The target is a bacterial enzyme, 2,3,4,5-tetrahydropyridine-2,6-dicarboxylate N-acetyltransferase. Its site spans loops, strands and a helix, mixing nonpolar patches with polar and charged side chains. The binder is a 69-residue minibinder that presents two helices.

Target sequence: MIYSLDGIAPDVADSAWVAPSCHIIGKVTLAENSSVWFGTTIRGDNERITLGKGSNTQENSVLHTDPGCPLTIAENCTIGHNAILHGCTIGENSLIGMGAIVLNRAVIGRNCLIAAGAIIPEGREIPDGSLVIGAPGKVVRQLDEAAIANLRASAEKYQQNARRFRDTLTKV

Starting binder: VYTIEEFLEKVEELLSILRAMEMEAEYRAENSGDPADEGMFEFAMSEYMKAAEEIIEELEEMAEDLRNQ

Predicted complex (target, then binder):
Amino acid sequence: MIYSLDGIAPDVADSAWVAPSCHIIGKVTLAENSSVWFGTTIRGDNERITLGKGSNTQENSVLHTDPGCPLTIAENCTIGHNAILHGCTIGENSLIGMGAIVLNRAVIGRNCLIAAGAIIPEGREIPDGSLVIGAPGKVVRQLDEAAIANLRASAEKYQQNARRFRDTLTKV
Amino acid sequence: VYTIEEFLEKVEELLSILRAMEMEAEYRAENSGDPADEGMFEFAMSEYMKAAEEIIEELEEMAEDLRNQ
Repeated sequence: MIYSLDGIAPDVADSAWVAPSCHIIGKVTLAENSSVWFGTTIRGDNERITLGKGSNTQENSVLHTDPGCPLTIAENCTIGHNAILHGCTIGENSLIGMGAIVLNRAVIGRNCLIAAGAIIPEGREIPDGSLVIGAPGKVVRQLDEAAIANLRASAEKYQQNARRFRDTLTKV
Repeated sequence: VYTIEEFLEKVEELLSILRAMEMEAEYRAENSGDPADEGMFEFAMSEYMKAAEEIIEELEEMAEDLRNQ
């Protein structure tokens, strides 16, 4: 379901895909080849929420903002199942692990792996190429080039799978 | 020269890695065979294992230092 709020409708690129059970409200931009998966809510009733080119937001995730804290996800990111992103910035080619939480004004660099279940507190800045684990999240190592390539491969697999679902998914 | 507090903090980091591994394993057990996730479990586990090995080496160094104080 895609909703207008206060006369503002989501801007959904033609190549983007939104699963039937999603709720996408108001000030939301879904860029080219992005995808939003089943049960996810993107509530753009405060600041703009942007899902960048080729990025995916997997099942049952929540994207929201507070005033002054826009939510920007750059290109080729993977937002894992059951994640909560709130007023943060996610750098390109980063992967937010399943069940992770990223809070207001947190800035995740490019090419990061935020581990499953990690919590990134408000205002935290994570350098490019970081592996972050725990609650609260701690940078425990830097990813090498092979790991960074695997992050891109994840985004590309979800771009392909979104096309498959868009083309062949039918209700029975 | 390391402290007991620094050692215990490193143990908590290791525990956090184990929890992340547990979450990945539980997801894989319930959702095996998903083409979109192919290879991602192995990738995540590999990165977590590398981090765990580094932390264990650090803990061994800390333990030796503490024992000699």

All structures and effects on binding described here come from computation, not experiment. Each candidate is compared with the incumbent, the best design so far. Residues numbered above 69, and Gln58, belong to the target; all others named are the binder's.

The first candidate is M23W+D34Y+E54Y. Met23 in helix 1 rests on target Met98, Ala116 and Gly117, loop residue Asp34 grazes Tyr158, and Glu54 in helix 2 forms a salt bridge with Arg141. The result is a predicted loss. Trp23 adds contact with Gly99, but neither tyrosine engages much, and losing the salt bridge may outweigh the extra packing.

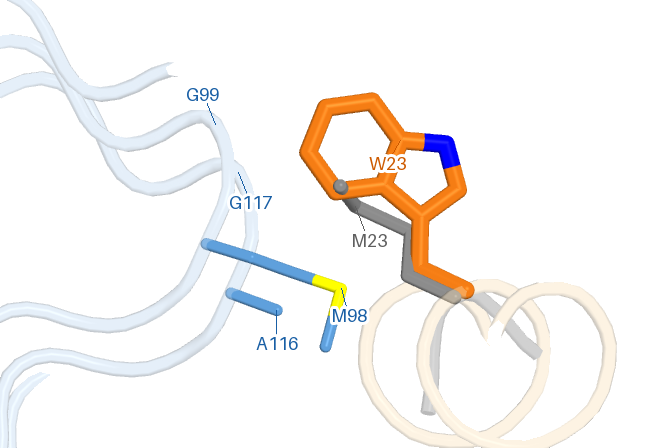
M23W near target Met98, Gly99, Ala116 and Gly117, with the old side chain gray, the new one orange and the target blue. Only one of the repeated predictions is pictured each time, with dashes for its possible hydrogen bonds; the text counts only contacts that most of the models share.

A36I+D37E alters helix 2, where Ala36 lies against Tyr158 and Asn161 and Asp37 hydrogen-bonds to Tyr158. A predicted gain makes this the incumbent. Ile36 offers the same partners more surface, and the longer Glu37 hydrogen-bonds to both His81 and Tyr158. Either could offset the hydrogen bond lost between Glu38 and Lys157.

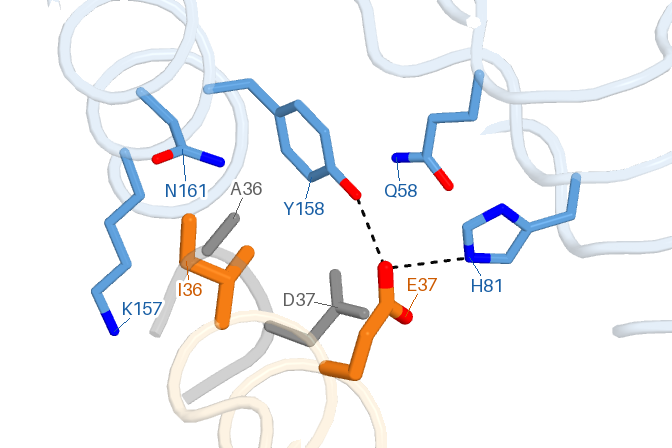
A36I and D37E with target His81, Tyr158 and Asn161.

M23L+Y48F+E54P replaces Met23, now on Ala116 and Gly117; Tyr48 in helix 2, which contacts Ala115 and hydrogen-bonds to the Ala116 backbone; and Glu54, paired with Arg141. A loss is predicted. Leu23 keeps only Ala116, and Phe48 reaches Ile133 but lacks the bonding hydroxyl. Pro54 forfeits the salt bridge and may distort the helix.

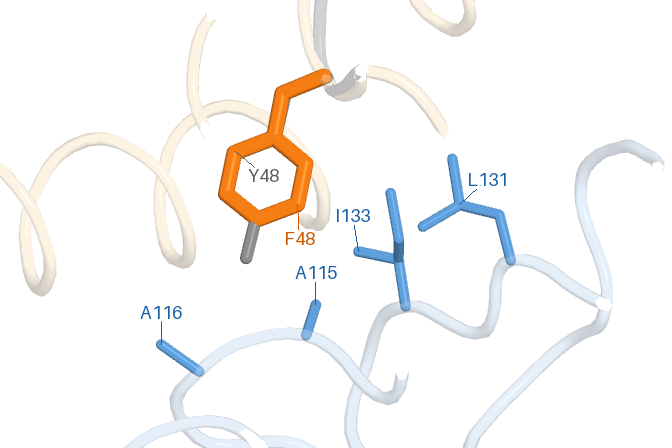
Y48F with target Ala115, Ala116 and Ile133.

E37Y+F43M+E47I changes three helix 2 residues: Glu37, bonded to His81 and Tyr158; Phe43, nestled among Leu113, Ala147, Asn150 and Leu151; and Glu47, which touches Leu113 and pairs with Arg141. It brings a predicted loss. Tyr37 disengages and Met43 retains only Asn150 and Leu151. Ile47 adds Leu131 and Ala147, apparently too little compensation for the missing polar bonds and aromatic ring.

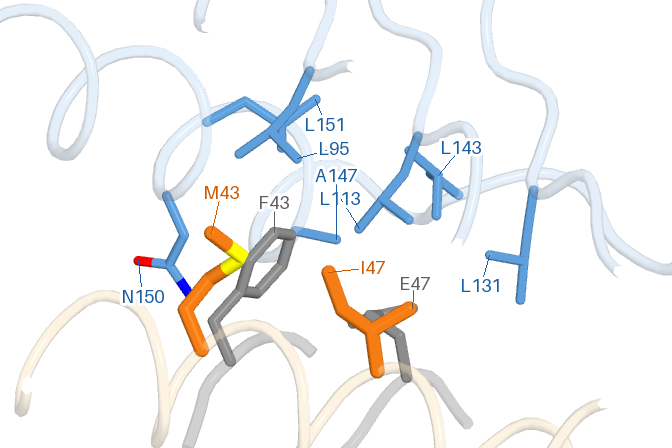
F43M and E47I among target Leu113, Leu131, Ala147, Asn150 and Leu151.

Y27L+E37W+E54D edits Tyr27 in helix 1, which hydrogen-bonds to His81 and lies against Met98, along with Glu37 and Glu54, partners of His81, Tyr158 and Arg141. The predicted loss is large. Asp54 preserves the Arg141 bridge, while Leu27 and Trp37 touch His81 without bonding to it, suggesting that contact alone is insufficient there.

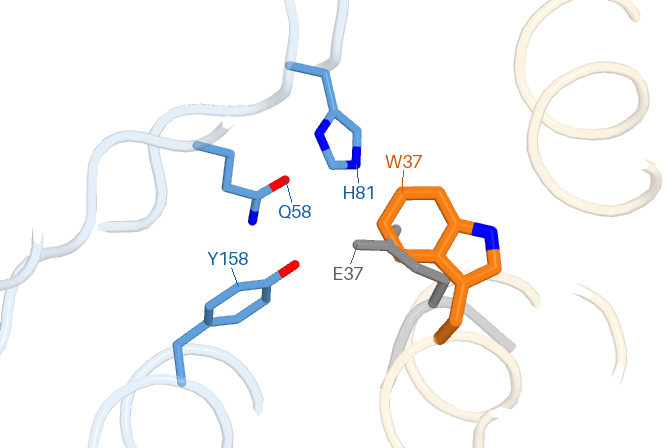
E37W beside target Gln58, His81 and Tyr158.

In S16T+K50V+E54V, the outgoing Ser16 in helix 1 brushes Ile133 and Gly134, while Lys50 and Glu54 in helix 2 form salt bridges with Asp144 and Arg141, respectively. A large predicted loss follows, with no reliable binding position. Valine cannot form either bridge and suits helices poorly, which may explain this.

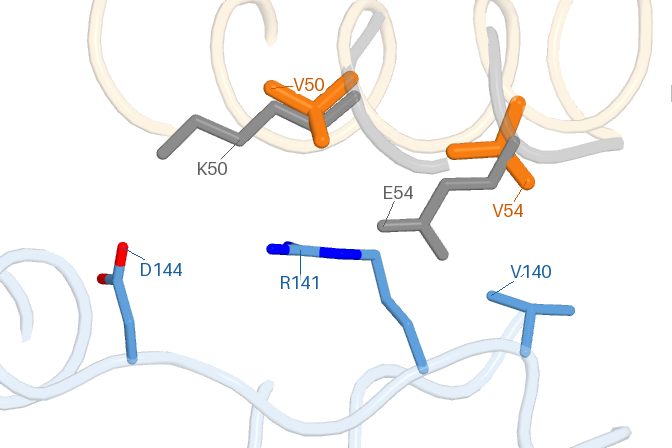
K50V and E54V near target Val140, Arg141 and Asp144.

E24F+Y27F+E37Q involves Glu24 in helix 1, which contacts Ala116, and both His81 partners, Tyr27 and Glu37. This too gives a large predicted loss, and the complex cannot be modelled with confidence. Removing the hydroxyl and the charge near His81 is a plausible cause, as is the added bulk at 24.

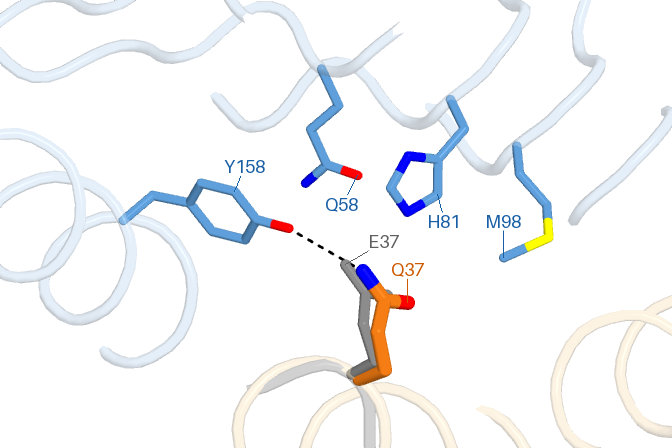
E37Q with target Gln58, His81, Met98 and Tyr158.

M40Q+Y48I replaces Met40 in helix 2, loosely touching Gln58, Thr78, Leu95, Ser154 and Tyr158, and Tyr48, bonded to the Ala116 backbone. The outcome is a predicted loss. Gln40 stays similarly loose, whereas Ile48 trades Ala115 and Ala116 for Leu131. Glu24 takes over the backbone bond, but the Lys50–Asp144 bridge breaks. The tyrosine edit seems the likelier cause.

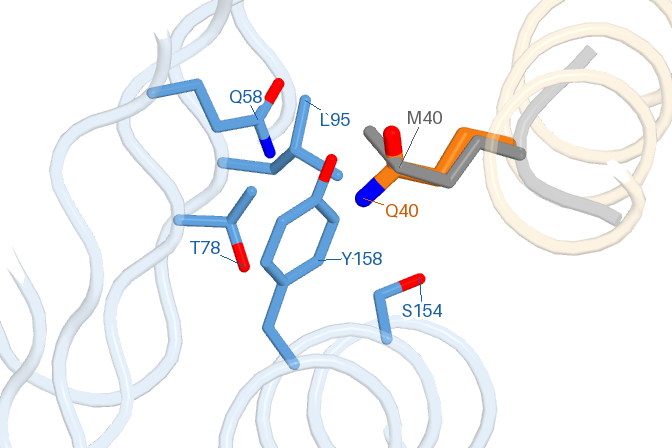
M40Q among target Gln58, Thr78, Leu95, Ser154 and Tyr158.

E47M+A51Q alters Glu47, paired with Arg141, and Ala51, a turn along helix 2 and only lightly touching Leu131, Val140 and Arg141. A large loss is predicted. Met47 contacts Leu113 and Ala147, and Gln51 fits against the alanine's neighbors and hydrogen-bonds to Arg141. Neutral contacts seem a poor substitute for the charge pair.

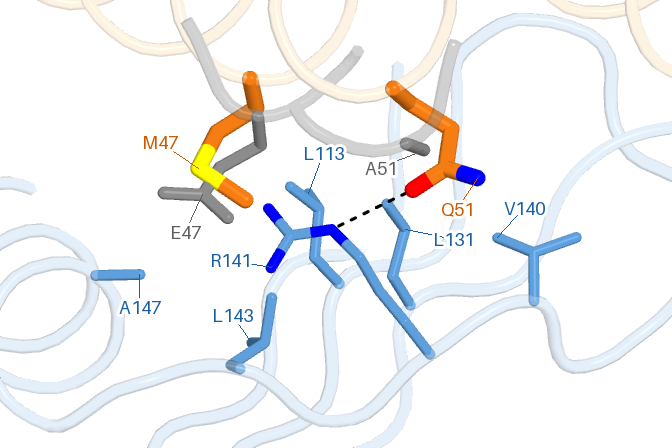
E47M and A51Q with target Leu113, Leu131, Arg141 and Ala147.

F43Q+Y48N+A51Q places amides at Phe43, beside Leu113 and Leu151; Tyr48, beside Ala115; and Ala51, near Leu131. The candidate shows a large predicted loss and no dependable placement. Polar groups probably cannot cover these nonpolar patches as the rings do.

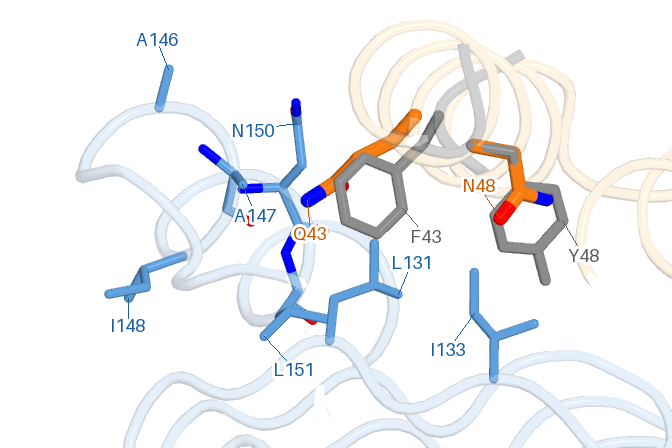
F43Q and Y48N, overlaid on the earlier design's pose, near target Leu131, Ile133, Ala147 and Leu151.

I36E+E37L+E54Q replaces Ile36, against Tyr158 and Asn161; Glu37, bonded to His81 and Tyr158; and Glu54, paired with Arg141. It yields a predicted loss. Glu36 and Leu37 only skim the target, and Gln54 bonds to the Val140 backbone instead. Swapping the nonpolar and acidic positions appears to release Tyr158.

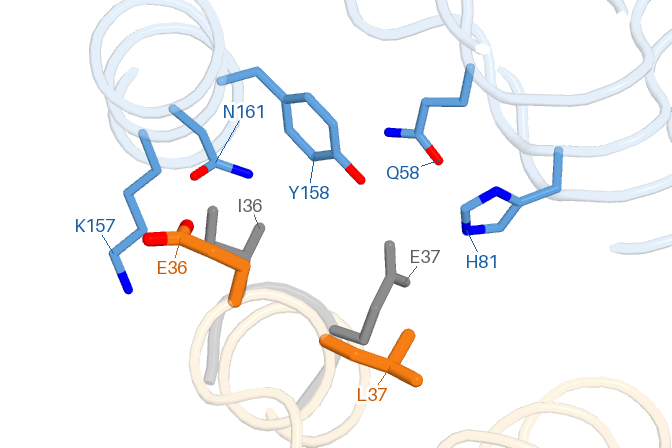
I36E and E37L near target His81, Lys157, Tyr158 and Asn161.

L18F+Y27R+K50L changes Leu18 in helix 1, which has no stable target contact; Tyr27, on His81 and Met98; and Lys50, paired with Asp144. Again there is a predicted loss. Phe18 stays off the interface and Arg27 reproduces the tyrosine's contacts. Leu50 still touches Arg141 but cannot pair with Asp144, a possible cause.

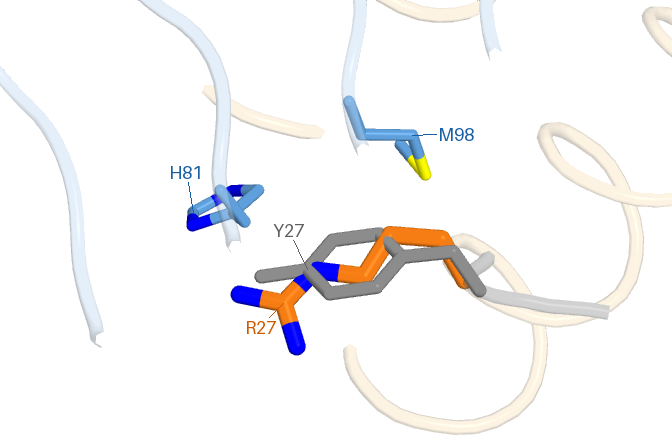
Y27R with target His81 and Met98.

E13I+L18F+R28E lies wholly in helix 1, where Glu13 forms a salt bridge with Lys138 and neither Leu18 nor Arg28 steadily touches the target. With a predicted gain, it becomes the incumbent. Ile13 only grazes Val140, and Phe18 and Glu28 make no lasting contact, so the contacts do not explain the result.

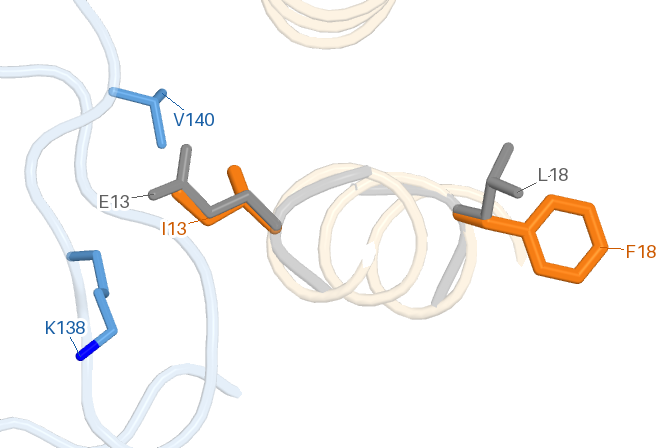
E13I and L18F with target Lys138 and Val140.

E6D+Y27H+G39D edits Tyr27, bonded to His81, and two residues without steady contacts, Glu6 in helix 1 and Gly39 in helix 2. Predicted binding is essentially unchanged, and the incumbent stays. Asp6 remains unengaged, Asp39 pairs with Lys157, and His27 keeps the tyrosine's contacts, suggesting that another polar ring can serve.

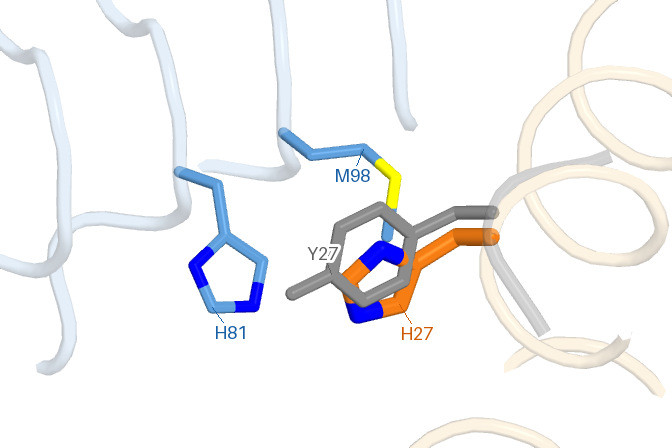
Y27H beside target His81 and Met98.

A20E+E37S replaces Ala20 in helix 1, in light contact with Ala115 and Ala116, and Glu37, bonded to His81 and Tyr158. A large predicted loss results. Glu20 contacts Ala115 and Ile133 and bonds to the Ala116 backbone, which Tyr48 releases. Ser37 disengages, probably being too short. Crowding at 20 and the missing bonds at 37 may both contribute.

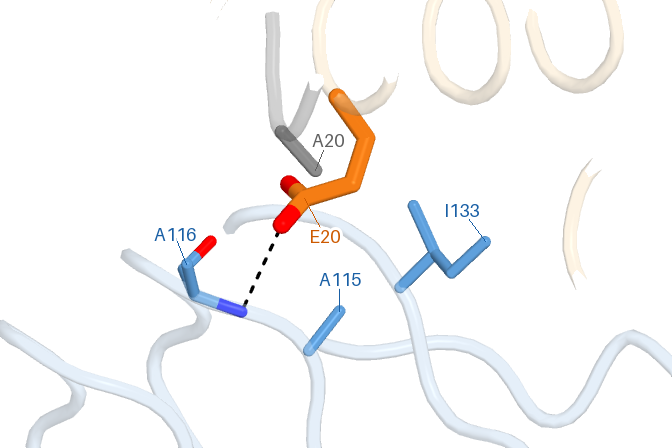
A20E with target Ala115, Ala116 and Ile133.

P35E+G39D changes two helix 2 residues that lack steady target contacts. The prediction is level with the incumbent, which is retained. Glu35 finds no partner and Asp39 again pairs with Lys157, a bridge perhaps too exposed to water to add much.

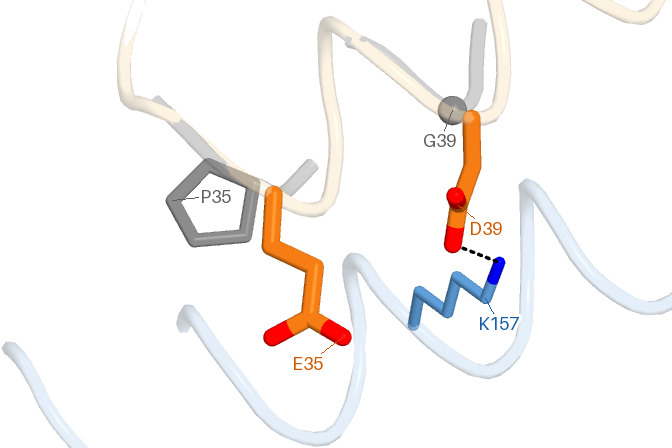
P35E and G39D with target Lys157.

E37W+E47D alters Glu37, bonded to His81 and Tyr158, and Glu47, paired with Arg141. The predicted loss is large. Trp37 rests on Met98 without those hydrogen bonds, and Asp47 keeps Leu113 but loses the bridge. Reach, as well as charge, seems to matter at 47.

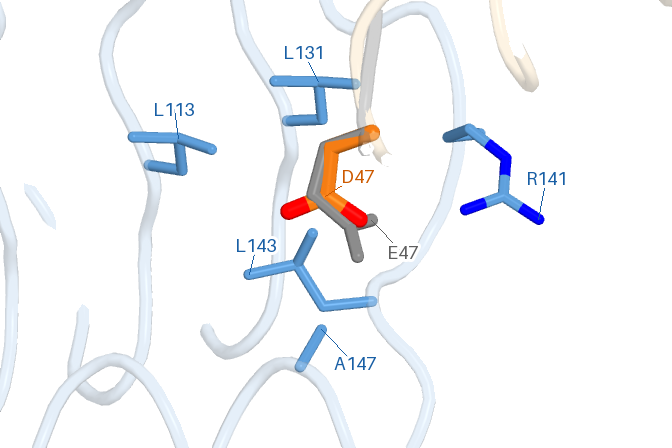
E47D near target Leu113 and Arg141.

Y27H+G39D+M40Q edits Tyr27, on His81 and Met98; the unengaged Gly39; and Met40, now against Leu95 and Ser154. No appreciable change is predicted. His27 preserves the contacts, Asp39 pairs with Lys157, and Gln40 sits loosely. Position 40 thus appears tolerant, supporting Y48I as the source of the earlier predicted loss.

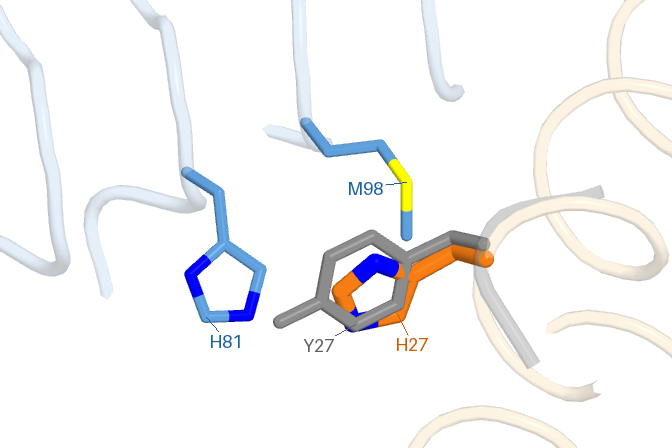
Y27H against target His81 and Met98.

The best design carries E13I+L18F+R28E+A36I+D37E. It shows a large predicted gain over the start, and its interface is modelled with confidence.

Final binder: VYTIEEFLEKVEILLSIFRAMEMEAEYEAENSGDPIEEGMFEFAMSEYMKAAEEIIEELEEMAEDLRNQ

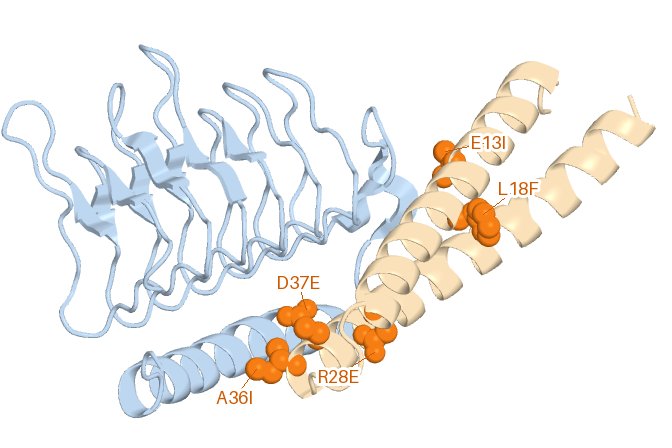
The final complex, target pale blue and binder pale orange, with side chains that differ from the start as orange spheres.

Because the edits come in groups, individual preferences are inferences. The predictions favor hydrogen bonding around target His81 and Tyr158, from glutamate at binder position 37 and tyrosine or histidine at 27, with isoleucine at 36 covering Tyr158. They favor Phe43 between Leu113 and Leu151, Tyr48 bonded to the Ala116 backbone, and Met23 and Ile17 on the Ala116–Ile133 surface. Target Arg141 is best met by glutamates at 47 and 54, with lysine at 50 alongside. Positions 39 and 40 tolerate polar edits without predicted benefit. The predictions disfavor trading these hydrogen bonds or the Arg141 salt bridges for nonpolar contact, shortening Glu47, replacing the rings at 43 and 48 with smaller side chains, and possibly enlarging Ala20 or Ala51.